# Editing an antibody Fv against macrophage migration inhibitory factor

Our target is macrophage migration inhibitory factor (MIF) from Oscillospiraceae: MPYVQVRVSVPLTQEQIEKLAAETLNSIDLIPGKSAPVTMAEIIPDCNLYFGTVDGEPCAIVDVAANNSPDSTDLKAYSKHVCKALNEIAGIELGRIYIKHHANPEWHTGRMFIE

Here is our starting Fv, numbered sequentially along each chain: VH: EVQLQQSGPELVKPGASVKMSCKASGYTYTEVPTHWVKQKPGQGLEWIGYILMDFDIIKYNEKFKGKATLTSDKSSSTAYMELSSLTSEDSAVYYCARDDSFGYWGQGTLVTVSA VL: DIVMTQSPATLSVTPGDRVSLSCRASQSIGRTLHWYRQKSHESPRLLIKYADILASGIPSRFSGSGSGSDFTLSINSVEPEDVGVYYCQNSMRVPFTFGSGTKLEIK

Computed backbone of the complex, before any changes:
Amino acid sequence: MPYVQVRVSVPLTQEQIEKLAAETLNSIDLIPGKSAPVTMAEIIPDCNLYFGTVDGEPCAIVDVAANNSPDSTDLKAYSKHVCKALNEIAGIELGRIYIKHHANPEWHTGRMFIE
Amino acid sequence: EVQLQQSGPELVKPGASVKMSCKASGYTYTEVPTHWVKQKPGQGLEWIGYILMDFDIIKYNEKFKGKATLTSDKSSSTAYMELSSLTSEDSAVYYCARDDSFGYWGQGTLVTVSA
Amino acid sequence: DIVMTQSPATLSVTPGDRVSLSCRASQSIGRTLHWYRQKSHESPRLLIKYADILASGIPSRFSGSGSGSDFTLSINSVEPEDVGVYYCQNSMRVPFTFGSGTKLEIK
Repeated sequence: MPYVQVRVSVPLTQEQIEKLAAETLNSIDLIPGKSAPVTMAEIIPDCNLYFGTVDGEPCAIVDVAANNSPDSTDLKAYSKHVCKALNEIAGIELGRIYIKHHANPEWHTGRMFIE
Repeated sequence: EVQLQQSGPELVKPGASVKMSCKASGYTYTEVPTHWVKQKPGQGLEWIGYILMDFDIIKYNEKFKGKATLTSDKSSSTAYMELSSLTSEDSAVYYCARDDSFGYWGQGTLVTVSA
Repeated sequence: DIVMTQSPATLSVTPGDRVSLSCRASQSIGRTLHWYRQKSHESPRLLIKYADILASGIPSRFSGSGSGSDFTLSINSVEPEDVGVYYCQNSMRVPFTFGSGTKLEIK
């Protein structure tokens, strides 16, 4: 059930959006027990994001929501992968990326409540 | 550690159907896909499709639509694949594998189609 | 479908050699590329996931590199038990296609 929301301050082509979506979805099993078929990724370009000052330099923030609190070691591998993808695909410097991990225990799918 | 135990070898006649199983043990998550992979003798690997047991999510390689049918039994942690209208081209070893990066593999089920 | 092209088809080596196996995708797949080794009469085994991440329990002599469409698996000192067929796999888009394999042999 992971939901990954990627916000970047720059425009992206459709190809860049799809590559970022692929990198965020297909690497989610770096977090044990997670899989791409039950993960949603949202890629949001052109956000009014500012880091430190209003200078227009590229930056990004990522929210990763999951139904449990994974071990921080497992989260690090996924976070590093996403940071590499943002740098290589979107040209965002590593020092201008934040990734937040959230434990959200209560989920409902279209069929059932998940505890 | 996850272990995948597949059903035994099958010797079948052309035109018949065969149903094989893949039972997971040591596994605490049902949110991870079970993949199926074909390997003809002396040849490479060909992805057939995957199933997520709890979500009833199934994806097929278009090449195998109509040939393969994936089902599961959630209570026994067992995935099934049925092959229909068998021909000599279906003679192969069939593997199950789990995780998006295929971290766990069953031992394979040999299917031999012989007149 | 994404076509995965591996080279060489066969690689004959002496134990202790450093070797590199090549995999090329017909279109960019980022880093969503996995490597497997299949020993004779065994199931495939995951070696490297996401181009450069060593799978659990795999010896450090194995490493992976590359992104986009060109990928390399390296073994920095081949051991006799490394004999087998090595496959790369696309996991970016369905269908999840495999390369034709590189057979590693001991001279």

Every structure and binding effect we discuss is computed, not measured.

## Round 1

We begin with VH P33V + VH D100N + VL G30S, and predicted affinity decreases. VH Asp100 hydrogen-bonds to the backbone of MIF Ala36, but sits near the negative MIF Asp29. Asparagine should ease that repulsion, yet the variant cannot be placed reliably, leaving the loss unexplained.

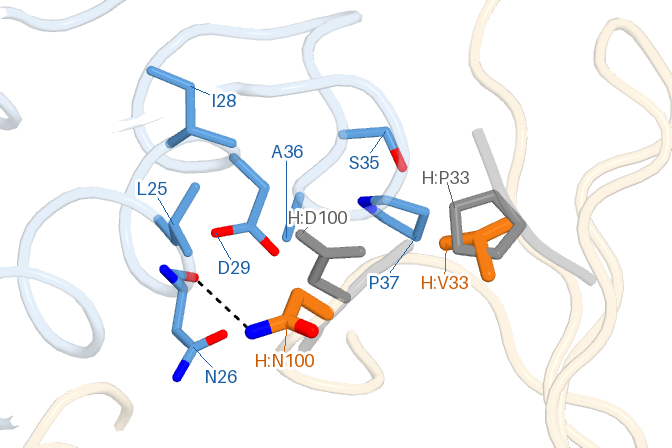
VH D100N + VH P33V near MIF Asp29, Ala36 and Pro37, with old side chains gray, new ones orange and target residues blue. Only one of the repeated predictions is pictured each time, with dashes for its possible hydrogen bonds; the text counts only contacts that most of the models share.

## Round 2

Next, VH P33D + VL R31L + VL Y50M gives a far poorer predicted binder. We have no dependable structure, but leucine cannot keep VL Arg31's salt bridge to MIF Glu88, and methionine lacks the hydroxyl that links VL Tyr50 to MIF Asn26 and Asp29. Either could matter.

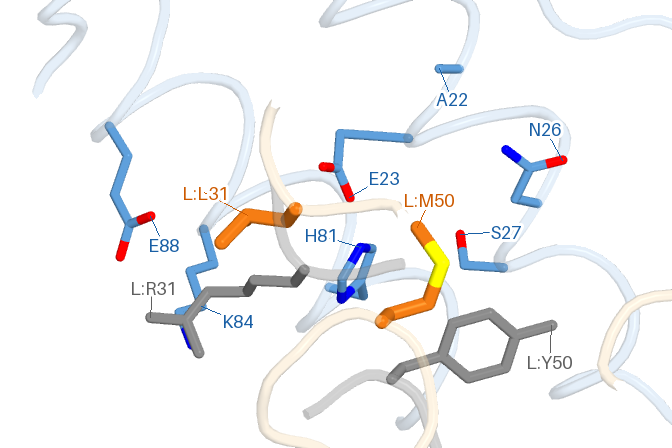
VL Y50M + VL R31L near MIF Asn26, His81 and Glu88.

## Round 3

With VL S91A, predicted binding is essentially unchanged. The backbone hydrogen bond to MIF Asn26 fades to a glancing contact, suggesting it contributes little here. We keep serine.

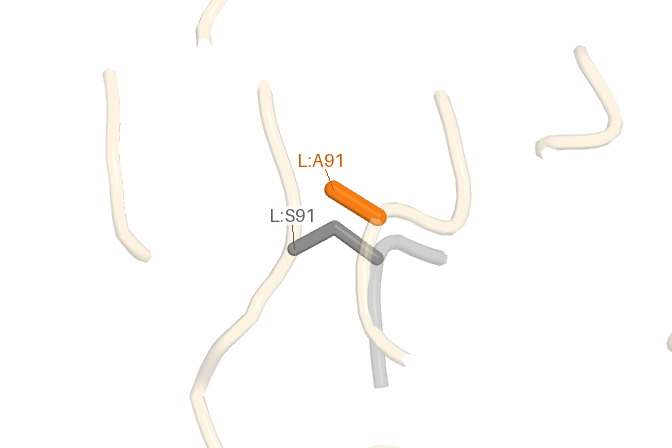
VL S91A, with no MIF residue close enough to draw.

## Round 4

VL S28Q leaves predicted affinity about level. Serine only brushes MIF Lys19, and the longer glutamine finds no lasting partner. The starting design remains the current lead.

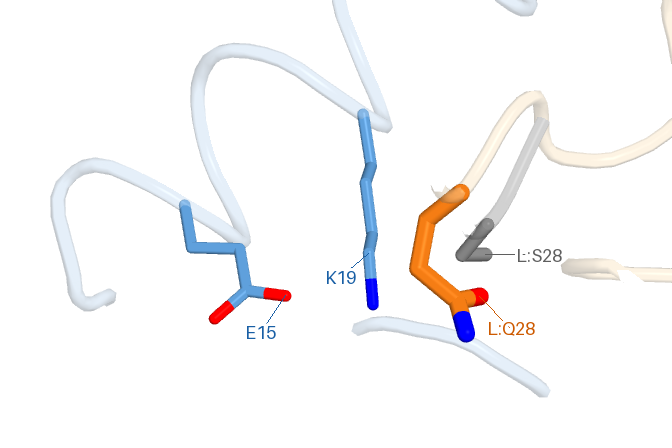
VL S28Q near MIF Glu15 and Lys19.

## Round 5

Now take VH S101Y + VL D52Y + VL M92L: predicted binding is sharply reduced. In the current lead, VH Ser101 hydrogen-bonds to MIF Asp29, and VL Asp52 pairs with MIF Lys84. Tyrosines could crowd the first site and would remove the charge at the second, though the variant's placement is uncertain.

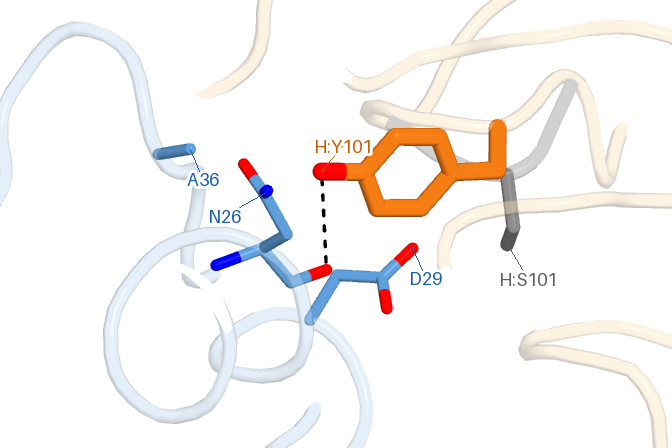
VH S101Y near MIF Asn26, Asp29 and Ala36.

## Round 6

After VH D54R + VL Y50P + VL I53T, predicted affinity hardly moves. Proline gives up tyrosine's hydrogen bonds and broad packing, threonine only grazes MIF Leu30, and arginine merely brushes MIF Ile114. New packing by VL Arg31 and VL Thr32 may compensate, but the contacts don't really explain this tolerance. We keep none of these edits.

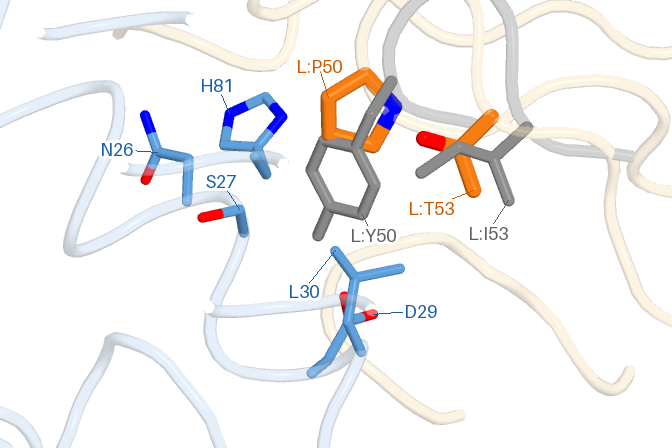
VL Y50P + VL I53T near MIF Asn26, Leu30 and His81.

## Round 7

With VL G30S alone, predicted affinity increases. Glycine scarcely reaches MIF Glu23, whereas serine hydrogen-bonds to it and rests against MIF Lys19. Next door, VL Arg31 moves its salt bridge from MIF Glu88 to Glu23. A small donor seems to suit this acidic spot, which points to the VH edits for round 1's loss. We carry serine forward.

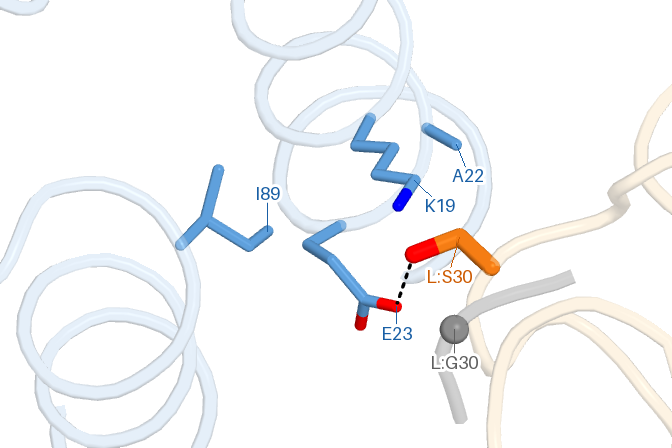
VL G30S near MIF Lys19 and Glu23.

## Round 8

VH P33V + VH F102R + VL T32Q makes a better predicted binder and becomes the current lead. Where threonine only packs, glutamine's longer amide hydrogen-bonds to MIF Glu23, Ser27 and the Ala22 backbone. Valine settles against MIF Pro37, while arginine makes no stable contact. Glutamine is a plausible contributor, but we cannot separate the edits.

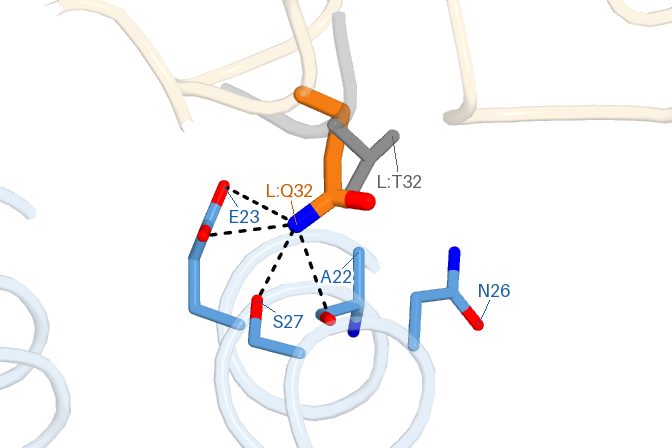
VL T32Q near MIF Ala22, Glu23, Asn26 and Ser27.

## Round 9

For VH Y50F + VL Y50E + VL I53K, predicted affinity decreases steeply. No trustworthy complex emerges, so we reason from the current lead. Glutamate would bring negative charge toward MIF Asp29, and lysine would put a charge against the hydrophobic MIF Leu30. Phenylalanine retains the ring that meets MIF Pro37.

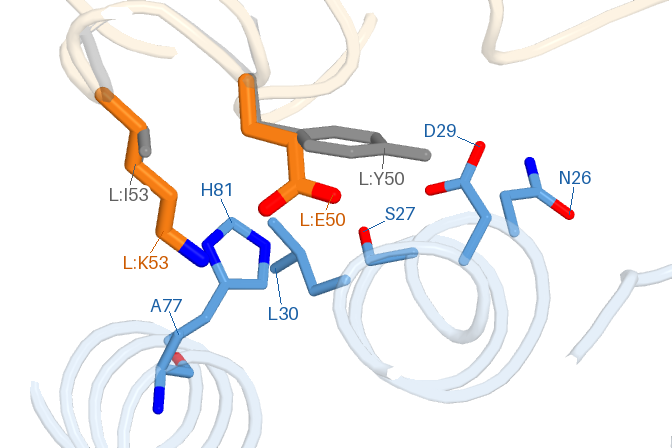
VL Y50E + VL I53K, overlaid on the earlier design's pose, near MIF Asp29, Leu30 and His81.

## Round 10

VH E31Q + VL S30N + VL R31S yields a much poorer predicted binder. Asparagine preserves VL Ser30's contacts, and glutamine adds packing against MIF Met1. But removing VL Arg31 costs its packing against MIF His81 and Lys84 and its salt bridge, which in the current lead is back on MIF Glu88. That long, positive side chain may be what is missed.

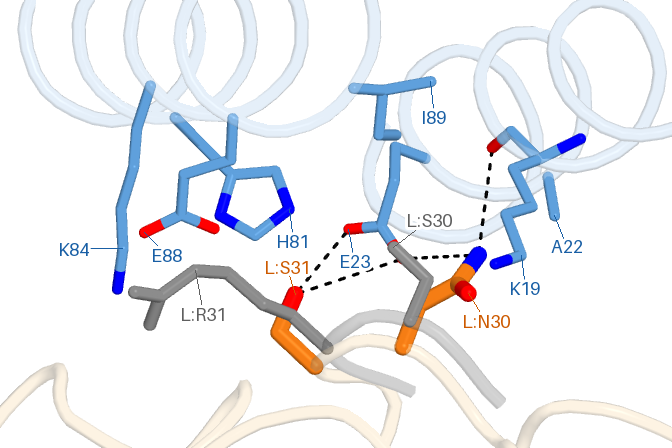
VL R31S + VL S30N near MIF Glu23, His81, Lys84 and Glu88.

## Round 11

With VH D99E + VL L33V + VL M92F, predicted binding is improved. Phenylalanine keeps methionine's contacts and extends to MIF Lys19, while VL Gln32 gains a hydrogen bond to MIF Asn26. Glutamate still sits near the like-charged MIF Asp29, and valine has no regular target partner. Broader packing may explain the gain, and all three edits go forward.

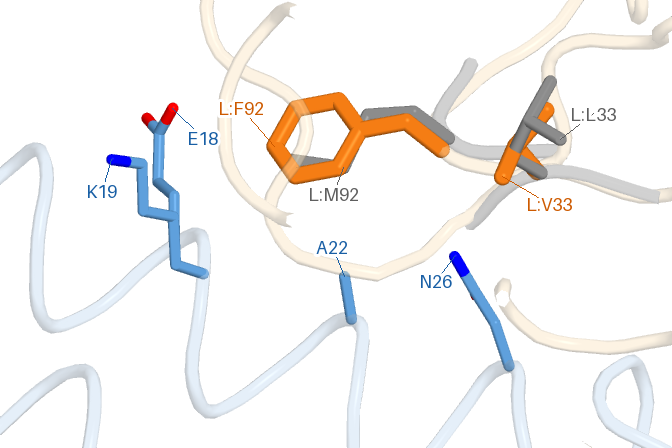
VL M92F + VL L33V near MIF Lys19, Ala22 and Asn26.

## Round 12

Consider VL Y50F: predicted affinity decreases. The ring packs as before, but the hydrogen bonds to MIF Asp29 and the Asn26 backbone disappear. The hydroxyl seems useful when a ring occupies this polar site, although round 6 shows that tyrosine is replaceable in another setting.

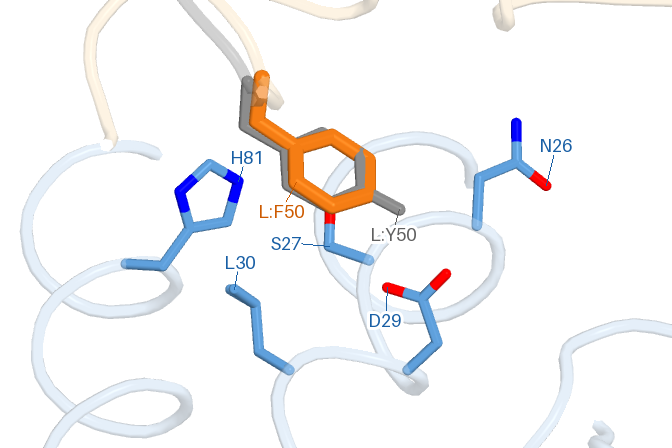
VL Y50F near MIF Asn26, Asp29 and His81.

## Round 13

Moving to VH Y29M + VH V33L + VL I29D, we find predicted binding reduced. Each edited residue keeps its contacts: MIF Pro32 and Gly33, Pro37, and faintly Glu23, respectively. Elsewhere, VH Phe55 leaves MIF Met112 and Ile114, and VL Gln32 loses its bond to MIF Asn26, so the cost may be indirect.

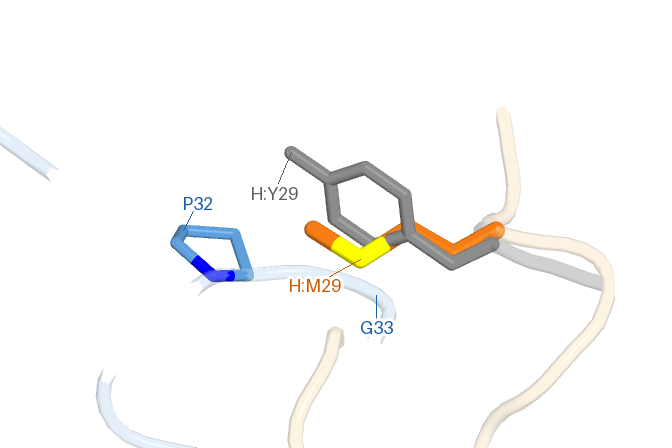
VH Y29M near MIF Pro32 and Gly33.

## Round 14

VL S30L + VL S91G + VL F92M greatly reduces predicted binding. Leucine still packs but cannot hydrogen-bond to MIF Glu23. Glycine loses touch with MIF Asn26, and methionine gives up the packing against MIF Lys19 and Ala22. Together, these losses probably loosen the fit along that helix.

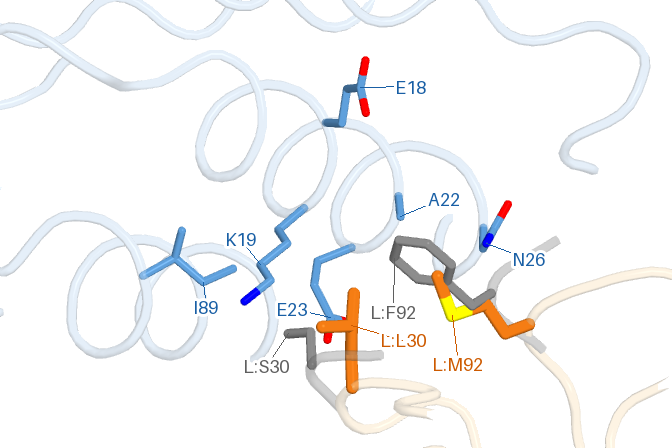
VL S30L + VL F92M near MIF Lys19, Ala22 and Glu23.

## Round 15

The variant VH F55G + VL Q32L + VL F92L is a far poorer predicted binder. Glycine abandons MIF Met1, Val38, Met112 and Ile114. VL Leu32 packs without glutamine's hydrogen bonds, and VL Leu92 keeps only the backbone bond to MIF Asn26. Hydrophobic and polar contacts vanish together, so we cannot apportion the loss.

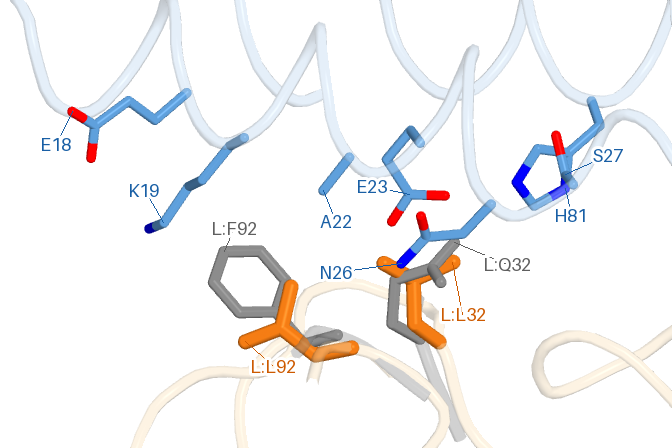
VL Q32L + VL F92L near MIF Lys19, Glu23, Asn26 and Ser27.

## Round 16

With VH I57M + VL S28D + VL I53N, predicted binding is about unchanged. Methionine adds contact with MIF Val38, and asparagine still lies against MIF Leu30. Aspartate turns a hydrogen bond to MIF Lys19 into a salt bridge, but approaches MIF Glu15, perhaps cancelling the benefit. The current lead stands.

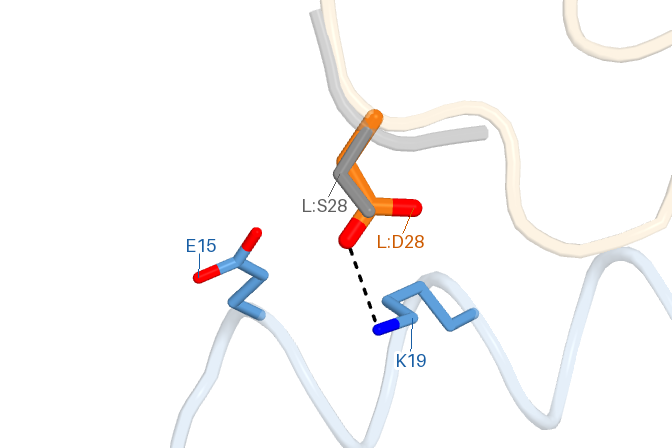
VL S28D near MIF Glu15 and Lys19.

## Round 17

On making VL F92I, we see predicted affinity decrease. Isoleucine holds MIF Ala22 and Asn26 but misses Lys19, and neighbouring VL Arg93 loses its salt bridge to MIF Glu18. A broad ring appears to cover this helix better than a short, branched side chain.

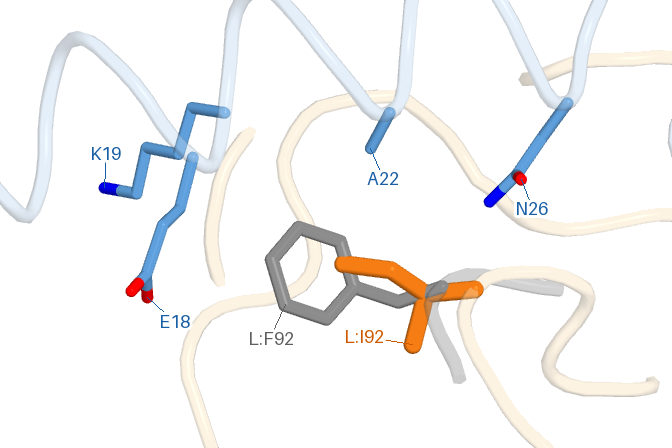
VL F92I near MIF Glu18, Lys19 and Ala22.

## What the predictions favor

Our best design comes from round 11 and is a far better predicted binder than the start, with a confidently modelled interface. It carries VH P33V + VH D99E + VH F102R + VL G30S + VL T32Q + VL L33V + VL M92F.

Here is its sequence: VH: EVQLQQSGPELVKPGASVKMSCKASGYTYTEVVTHWVKQKPGQGLEWIGYILMDFDIIKYNEKFKGKATLTSDKSSSTAYMELSSLTSEDSAVYYCAREDSRGYWGQGTLVTVSA VL: DIVMTQSPATLSVTPGDRVSLSCRASQSISRQVHWYRQKSHESPRLLIKYADILASGIPSRFSGSGSGSDFTLSINSVEPEDVGVYYCQNSFRVPFTFGSGTKLEIK

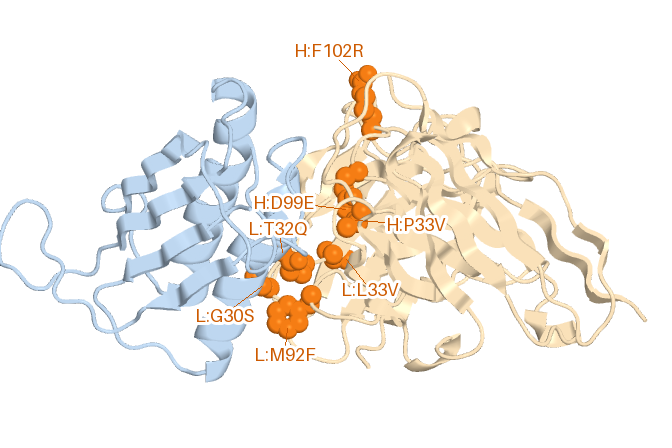
The whole final complex, with MIF pale blue, the Fv pale orange and side chains that differ from the start as orange spheres.

So what does this target want? Along the MIF helix from Lys19 to Ser27, the predictions favor a small hydrogen-bond donor at VL 30 and an aromatic ring at VL 92. Beside MIF Asp29, they prefer tyrosine to phenylalanine at VL 50. Single edits support each of these choices.

Grouped edits suggest, less firmly, a long amide at VL 32, arginine at VL 31 within reach of MIF's glutamates, and hydrophobic packing from VH Val33 against MIF Pro37 and from VH Phe55 against the patch around MIF Val38. The edits tried at VL 28 bring no evident gain.

The predictions caution against trading the hydrogen-bonding side chains at VL 30 to 32 for leucine, or giving up the rings at VH 55 and VL 92. Extra bulk or new negative charge beside MIF Asp29 is probably best avoided too.